Substitutions in a nanobody directed at HPr

The target is the phosphocarrier protein HPr from the Terrabacteria group.

Target sequence: MYTEKIVIKNKTGLHARPASELVELSSKFQSEIILMVEDDDEVNAKSIISVLSGGIMPDTEVLLQVEGTDEKEAGAALSEFLHNLPD

Starting nanobody, numbered sequentially rather than by an antibody scheme: QLQLVETGGGLVKPGGSLRLSCVVSGFTDDGYYMAWVRQAPGKELEWVSSIRGVDGKTYYEDSVKGRFTISTDNAKNTLYLQMSSLKPEDTAVYYCAREGKRGRASEYWGQGTQVTVSS

Co-folded model of the target and the binder:
Amino acid sequence: MYTEKIVIKNKTGLHARPASELVELSSKFQSEIILMVEDDDEVNAKSIISVLSGGIMPDTEVLLQVEGTDEKEAGAALSEFLHNLPD
Amino acid sequence: QLQLVETGGGLVKPGGSLRLSCVVSGFTDDGYYMAWVRQAPGKELEWVSSIRGVDGKTYYEDSVKGRFTISTDNAKNTLYLQMSSLKPEDTAVYYCAREGKRGRASEYWGQGTQVTVSS
Repeated sequence: MYTEKIVIKNKTGLHARPASELVELSSKFQSEIILMVEDDDEVNAKSIISVLSGGIMPDTEVLLQVEGTDEKEAGAALSEFLHNLPD
Repeated sequence: QLQLVETGGGLVKPGGSLRLSCVVSGFTDDGYYMAWVRQAPGKELEWVSSIRGVDGKTYYEDSVKGRFTISTDNAKNTLYLQMSSLKPEDTAVYYCAREGKRGRASEYWGQGTQVTVSS
């Protein structure tokens, strides 16, 4: 399983366009892609309603968890995206 | 298959109220969230509110906090959105949505119901 702690640094967090782009990228992979947030809330990175419901604001620390046959590729792609979130 | 059907939309004057309903039929899967999402003419989808299936915790977009209330009636398999203090900016097609199985890209959506807030 690929895991990484990432602090969200863009101005809007995972809302609006960044949320849509995250879901679009995540959906290209077979792996399960989960962002863990406060209170053990799980955010399914392949679900726009999950991402938006997670309330991921700027400066939120998330735990990226990727598990599946393509987890190394998916983990690397998601890590790069989350570190370089657009505004 | 899981089906979602929205009702309760209509034309209402500013300051008015509406209650949207979403009847869920078919198999219940292991989804985590149900949500209301809206789309105004010429705009992108906007998340409005969610409810977490395991404990009923509710979440609201900032512009609707204090005006909208999401709830469920499990006996009727129905999700509600009570809208109050409606504004012209709330004019949109409102969709009911349900998170699919974990690790899948699929979600379940209704066909939407039109809400128009106009003088």

All structures and binding changes are computed, not measured, with each outcome reflecting how a structure prediction model scores the variant's interface.

The first design puts glutamate in place of Arg102, a CDR3 residue that forms a salt bridge with target Glu42. It is predicted to bind worse than the starting design, which remains the incumbent. No reliable pose emerges, plausibly because like charges now face each other.

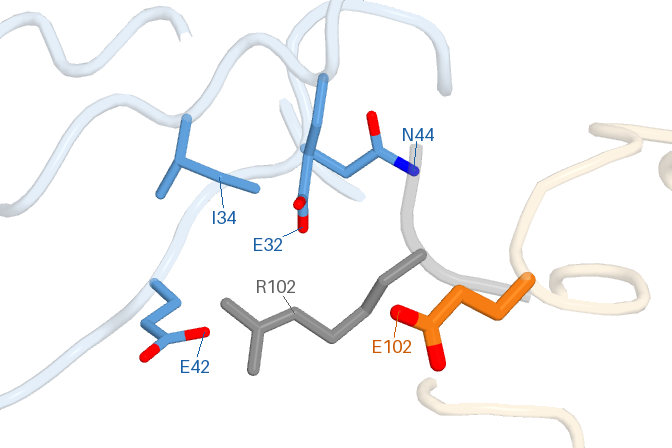
Glutamate (orange) in place of Arg102 (gray), with target Glu32, Ile34, Glu42 and Asn44 in blue. These views use one predicted model apiece and draw its polar contacts as dashes; the description keeps to bonds found in a majority of the models.

The next design has valine in place of Ala35 and glutamate in place of both Arg52 and Arg104. Ala35 rests against target Ile49, Arg52 pairs with target Asp41, and Arg104 grazes target Asn44 and Lys46. The modelled interaction gets weaker, and the binder's placement is uncertain. Repulsion from Asp41 or crowding at Ile49 could each contribute.

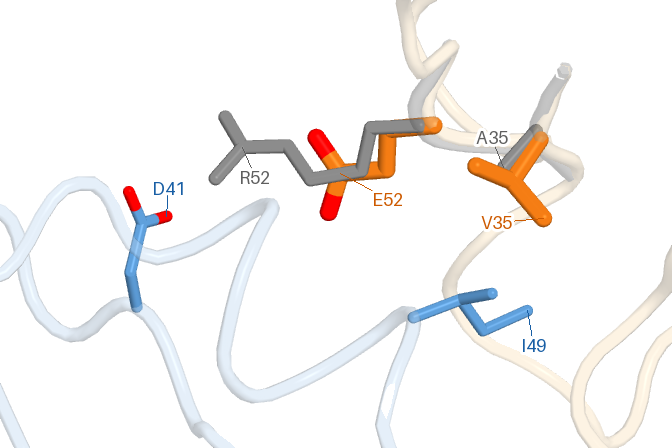
Valine in place of Ala35 and glutamate in place of Arg52, overlaid on the incumbent's pose near target Asp41 and Ile49.

Leucine in place of Glu99 alters a residue in light contact with target Asn44, Ser47, Ile49 and Ser50. The design is inferior by the score and yields no dependable pose. This largely polar patch may be a poor match for a hydrocarbon side chain.

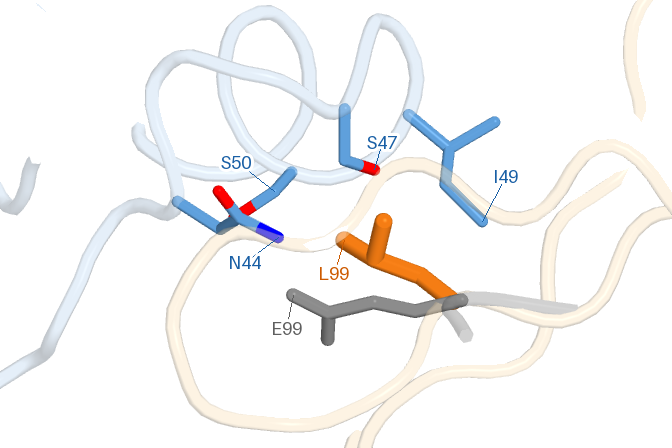
Leucine in place of Glu99, overlaid on the incumbent's pose near target Asn44, Ser47, Ile49 and Ser50.

Lysine in place of Arg52, the partner of target Asp41, comes with arginine in place of Lys101, which brushes target Asn44. Predicted binding is essentially unchanged, and the incumbent stays. Both contacts persist, as suits exchanges that conserve charge, although binder Trp47 loses its contact with target Ser53.

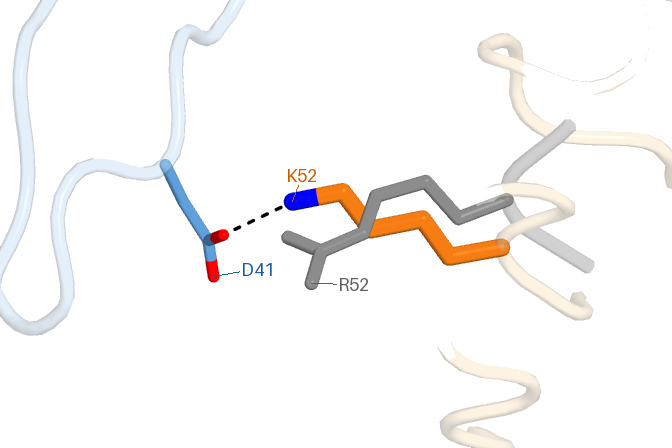
Lysine in place of Arg52, beside target Asp41.

Aspartate in place of Glu107 shortens a side chain that hydrogen-bonds to target Ser47 and the backbone of target Ile48 and Ile49. The design is predicted to bind better and becomes the incumbent. Asp107 keeps those bonds and adds packing against Ile49, while binder Lys101 gains a backbone hydrogen bond to target Asn44. Carboxylates suit the exposed amides at the start of a helix, and the shorter one may draw CDR3 closer.

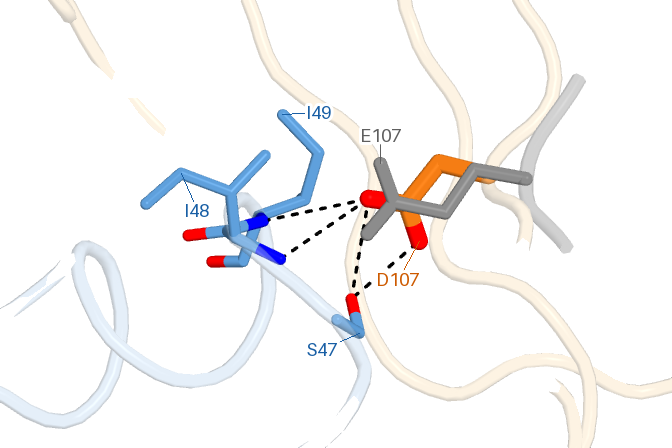
Aspartate in place of Glu107, with target Ser47, Ile48 and Ile49.

Another design has leucine in place of Tyr33, alanine in place of Arg102, lysine in place of Gly103 and glycine in place of Asp107. Tyr33 lies against target Ser50 and Ser53, Arg102 now pairs with target Glu32 and Glu42, Gly103 skims the surface, and Asp107 holds the start of the target helix. The design is expected to be a weaker binder and cannot be placed with confidence. Losing the two charged anchors is a likely cause, though neither loss is isolated.

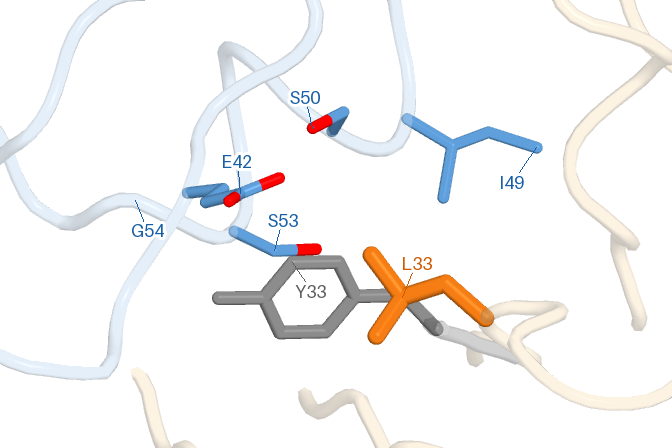
Leucine in place of Tyr33, near target Ser50, Ser53 and Gly54.

Leucine in place of Tyr59 and methionine in place of Lys101 accompany glutamate in place of both anchors, Arg102 and Asp107. Tyr59 lightly touches target Asp41 and Ser53, and Lys101 bonds to target Asn44. The modelled interaction gets weaker. Leu59 meets Ser53 and Glu107 keeps the helix bonds, but positions 101 and 102 disengage, which probably outweighs the contacts gained elsewhere.

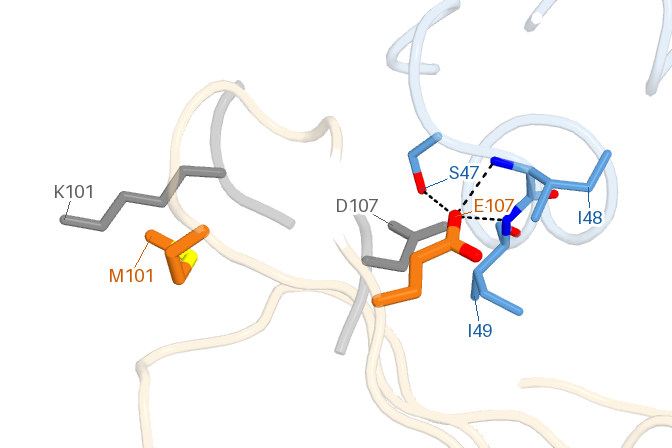
Glutamate in place of Asp107 and methionine in place of Lys101, with target Ser47, Ile48 and Ile49.

Serine in place of Val54 and asparagine in place of Asp55 come with aspartate in place of Glu99 and serine in place of Gly100. The first two positions lack stable contacts, Glu99 touches target Ile49 and bonds to target Ser50, and Gly100 grazes target Asn44 and Ser47. The design is superior by the score, and all four substitutions carry forward. Asp99 keeps the glutamate's contacts, Ser100 and the Arg104 backbone hydrogen-bond to Asn44, and binder Lys57 pairs with target Glu38. Closer bonding to the strand bearing Asn44 may explain the gain, but no single substitution can be credited.

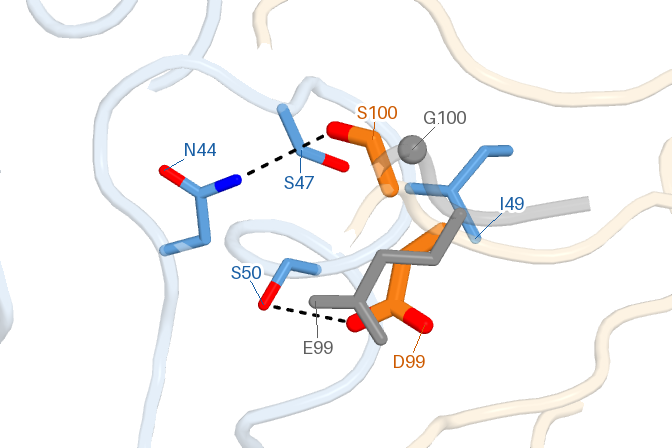
Aspartate in place of Glu99 and serine in place of Gly100, with target Asn44, Ser47, Ile49 and Ser50.

Leucine in place of Gly53, which has no lasting target contact, is paired with proline in place of Ala105, which brushes target Lys46. The score is about level, and the design is set aside. Neither new residue engages the target. Binder Tyr32 gains a hydrogen bond to target Glu42 while Arg104 loses its bond to target Asn44, and these may cancel.

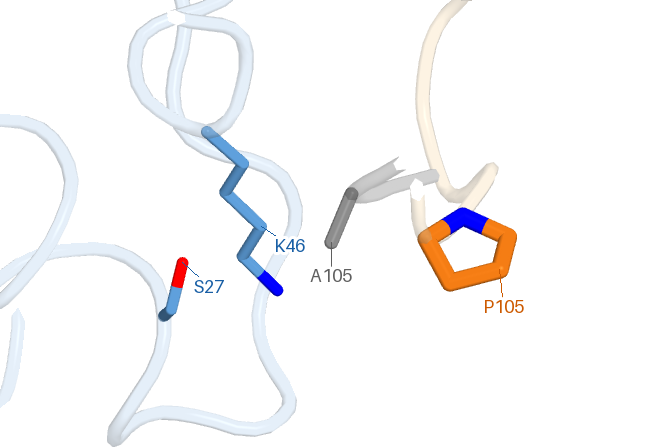
Proline in place of Ala105, near target Ser27 and Lys46.

Serine in place of Asp29, leucine in place of Gly53 and aspartate in place of Ser106 all alter residues without stable target contacts. Together they are predicted to strengthen binding, giving a new incumbent. The new residues make no steady contact either, so the contacts do not explain the gain.

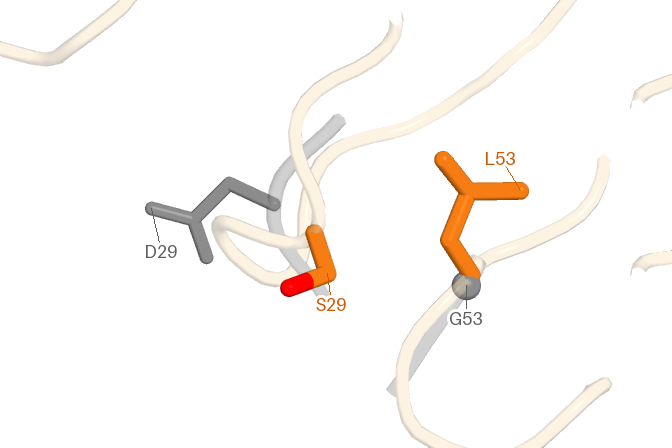
Serine in place of Asp29 and leucine in place of Gly53, with no target residue close enough to show.

Glutamine in place of Asp99 changes a residue that touches target Ile49 and hydrogen-bonds to target Ser50. The design is predicted to bind worse. Gln99 keeps these contacts, but binder Ser100 loses its backbone bond to target Asn44, suggesting that the longer, neutral side chain disturbs the loop.

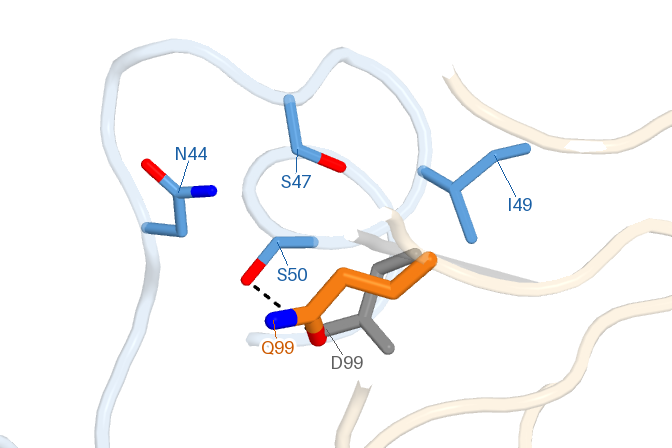
Glutamine in place of Asp99, with target Asn44, Ser47, Ile49 and Ser50.

The next design has lysine in place of Tyr33, histidine in place of Arg102 and tyrosine in place of Gly103. Tyr33 rests on target Ser53 and Gly54, Arg102 bridges target Glu32 and Glu42, and Gly103 skims target Glu32 and Asn44. The modelled interaction gets much weaker. Lys33 pairs with target Asp41 and Tyr103 lies across target Glu32, Ile34 and Asn44, but His102 disengages and binder Ser50 and Ser100 lose hydrogen bonds. The new contacts apparently cannot replace the established network.

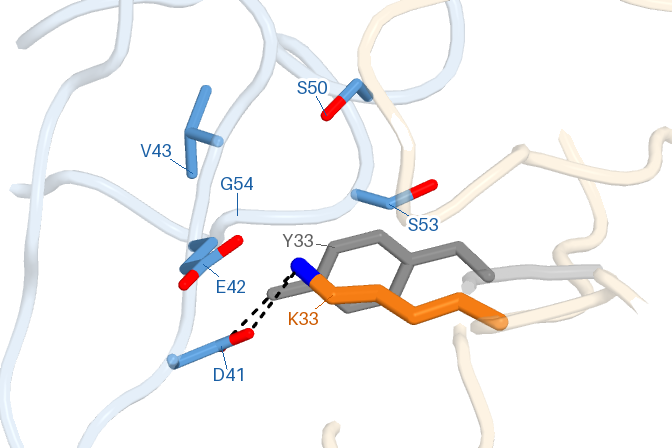
Lysine in place of Tyr33, near target Asp41, Ser53 and Gly54.

Serine in place of Arg104, whose backbone bonds to target Asn44, comes with glycine in place of Ala105, which grazes target Lys46. The design is expected to be a stronger binder and becomes the incumbent. Both contacts remain and binder Arg102 regains packing against target Glu32, although Asp99 loses its bond to target Ser50. Smaller residues may let the loop settle, or less positive charge near Lys46 may help.

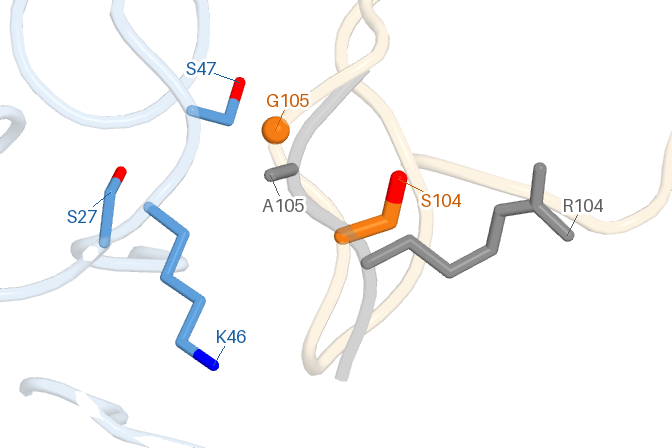
Serine in place of Arg104 and glycine in place of Ala105, near target Ser27, Lys46 and Ser47.

Asparagine in place of Ser100 enlarges another residue whose backbone bonds to target Asn44. The result is inferior by the score. That bond survives, but those from binder Lys101 and Ser104 to Asn44 disappear, probably because the added bulk displaces the loop.

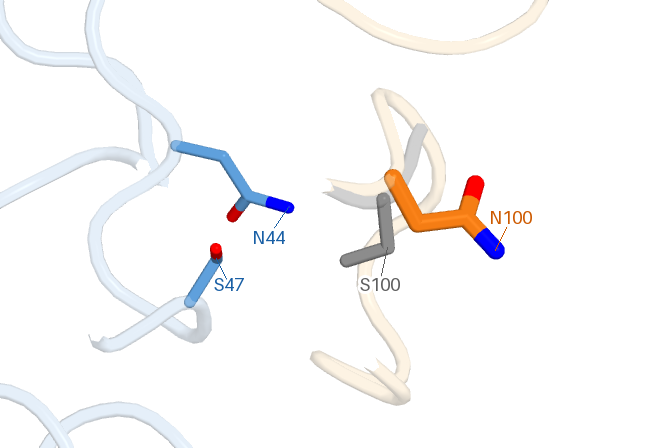
Asparagine in place of Ser100, with target Asn44 and Ser47.

A further design has aspartate in place of Asn55, glutamate in place of Asp99, arginine in place of Ser104 and proline in place of Gly105. Asn55 has no stable partner, Asp99 touches target Ile49 and Ser50, Ser104 bonds to target Asn44, and Gly105 brushes target Lys46. It is predicted to bind far worse. Glu99 bonds to target Ser50 and Pro105 presses on Lys46, but binder Lys101 loses its bond to Asn44. A bulkier, stiffer loop may fit poorly, though the contacts hardly explain so large a drop.

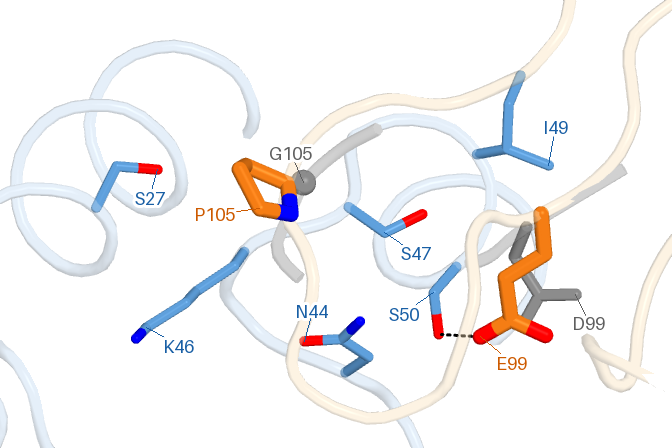
Glutamate in place of Asp99 and proline in place of Gly105, with target Asn44, Lys46, Ile49 and Ser50.

Tyrosine in place of Asp99 and threonine in place of Ser100 alter the contacts with target Ile49 and Ser50 and with target Asn44, respectively. The pair is predicted to weaken binding. Those contacts persist, but the binder shifts, separating its Tyr32 from target Glu42 and its Tyr33 from target Ser53. The larger side chains likely force this movement, which new framework contacts do not offset.

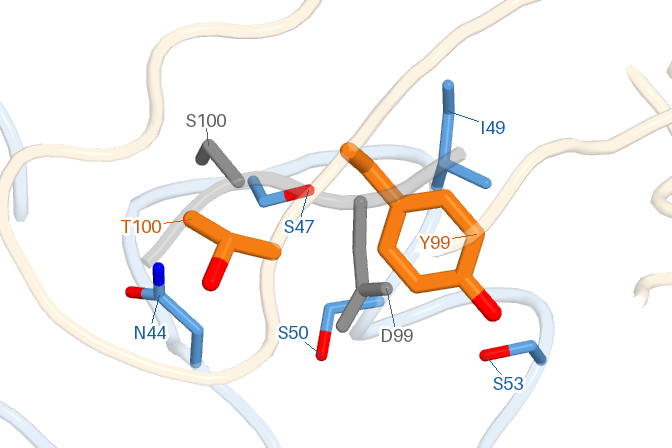
Tyrosine in place of Asp99 and threonine in place of Ser100, with target Asn44, Ile49 and Ser50.

Histidine in place of both binder Ser50 and Gly103 accompanies leucine in place of Tyr59. The serine hydrogen-bonds to target Ser53, the glycine skims target Glu32, Asn44 and Lys46, and the tyrosine covers target Gly55. The design is far inferior by the score. His103 bonds to Glu32, but His50 lacks the bond to Ser53, Leu59 leaves Gly55, and binder Tyr32 parts from target Glu42. Crowding at two small positions is one possible cause.

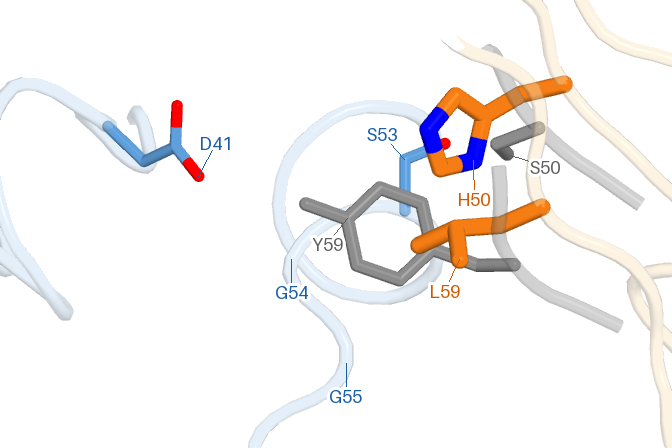
Histidine in place of binder Ser50 and leucine in place of Tyr59, near target Asp41, Ser53, Gly54 and Gly55.

Aspartate in place of Ser29, which lacks a steady contact, comes with arginine in place of Tyr32, which hydrogen-bonds to target Glu42. The modelled interaction is about as strong as before, and the incumbent stays. Arg32 forms a salt bridge with Glu42, apparently a comparable contact.

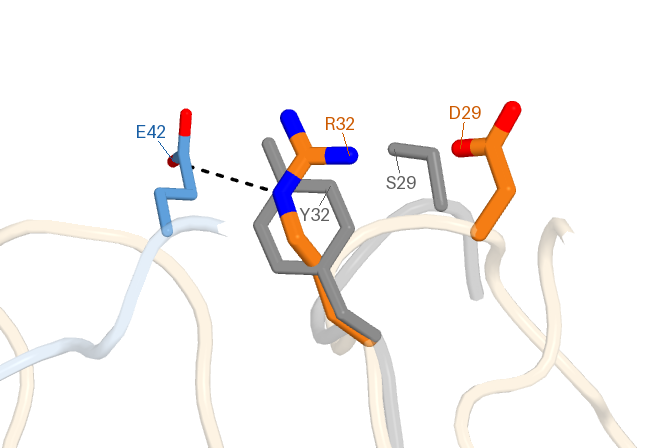
Arginine in place of Tyr32 and aspartate in place of Ser29, with target Glu42.

Asparagine in place of Arg52 removes the charge that pairs with target Asp41. Predicted binding is about the same, and the substitution is not kept. Binder Asn52 and Asn55 hydrogen-bond to Asp41 and Lys57 takes over the salt bridge, which probably compensates.

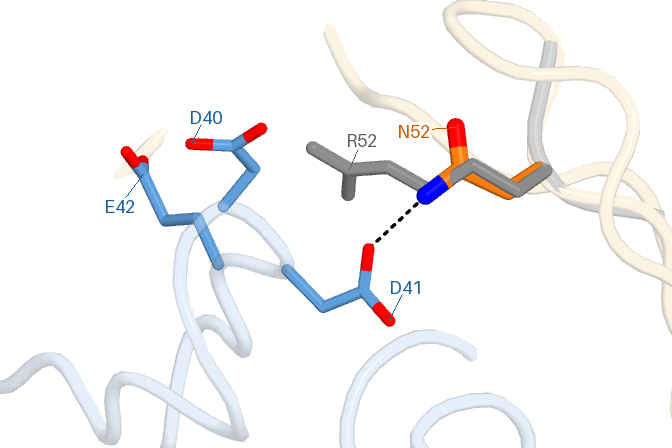
Asparagine in place of Arg52, near target Asp40, Asp41 and Glu42.

The best design overall is the incumbent carrying Ser29, Leu53, Ser54, Asn55, Asp99, Ser100, Ser104, Gly105, Asp106 and Asp107. It is predicted to bind far better than the starting design, with moderate confidence in its modelled interface.

Final sequence: QLQLVETGGGLVKPGGSLRLSCVVSGFTSDGYYMAWVRQAPGKELEWVSSIRLSNGKTYYEDSVKGRFTISTDNAKNTLYLQMSSLKPEDTAVYYCARDSKRGSGDDYWGQGTQVTVSS

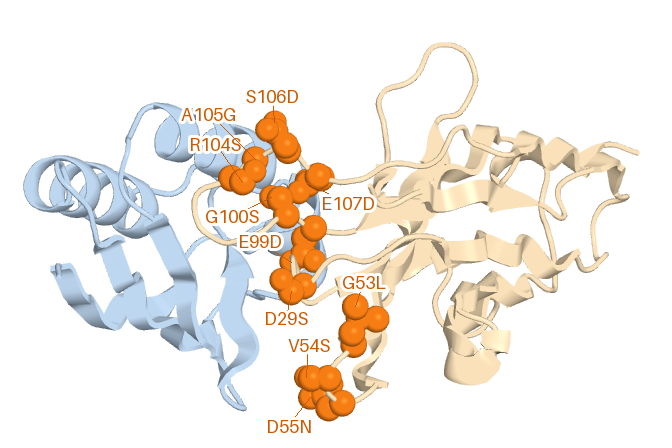
The whole final complex, with the target in pale blue, the binder in pale orange and side chains that differ from the start as orange spheres.

The predictions favor a binder whose CDR3 carries most of the interface. Position 107 is best served by aspartate, which bonds to target Ser47 and the adjoining helix backbone. Position 102 suits arginine, which reaches target Glu32 and Glu42. Compact residues, namely Asp99, Ser100 and the pair Ser104 and Gly105, appear to let the loop backbone bond to target Asn44. Around this core, binder Ala97 and Trp109 give target Ile49 a nonpolar surface, Trp47 meets target Leu52, Tyr33 and the small hydroxyl residue Ser50 engage target Ser53, and Tyr59 covers target Gly55.

Target Asp41 and Glu42 accept either positive or neutral hydrogen-bond donors at binder positions 52 and 32. The predictions disfavor an acid at 102 and larger side chains at 99 or 100. Bulky residues at 50 and 103 are also suspect, although they appear only in combination with other substitutions. New contacts generally fail to pay when they cost the loop its bonds to target Asn44.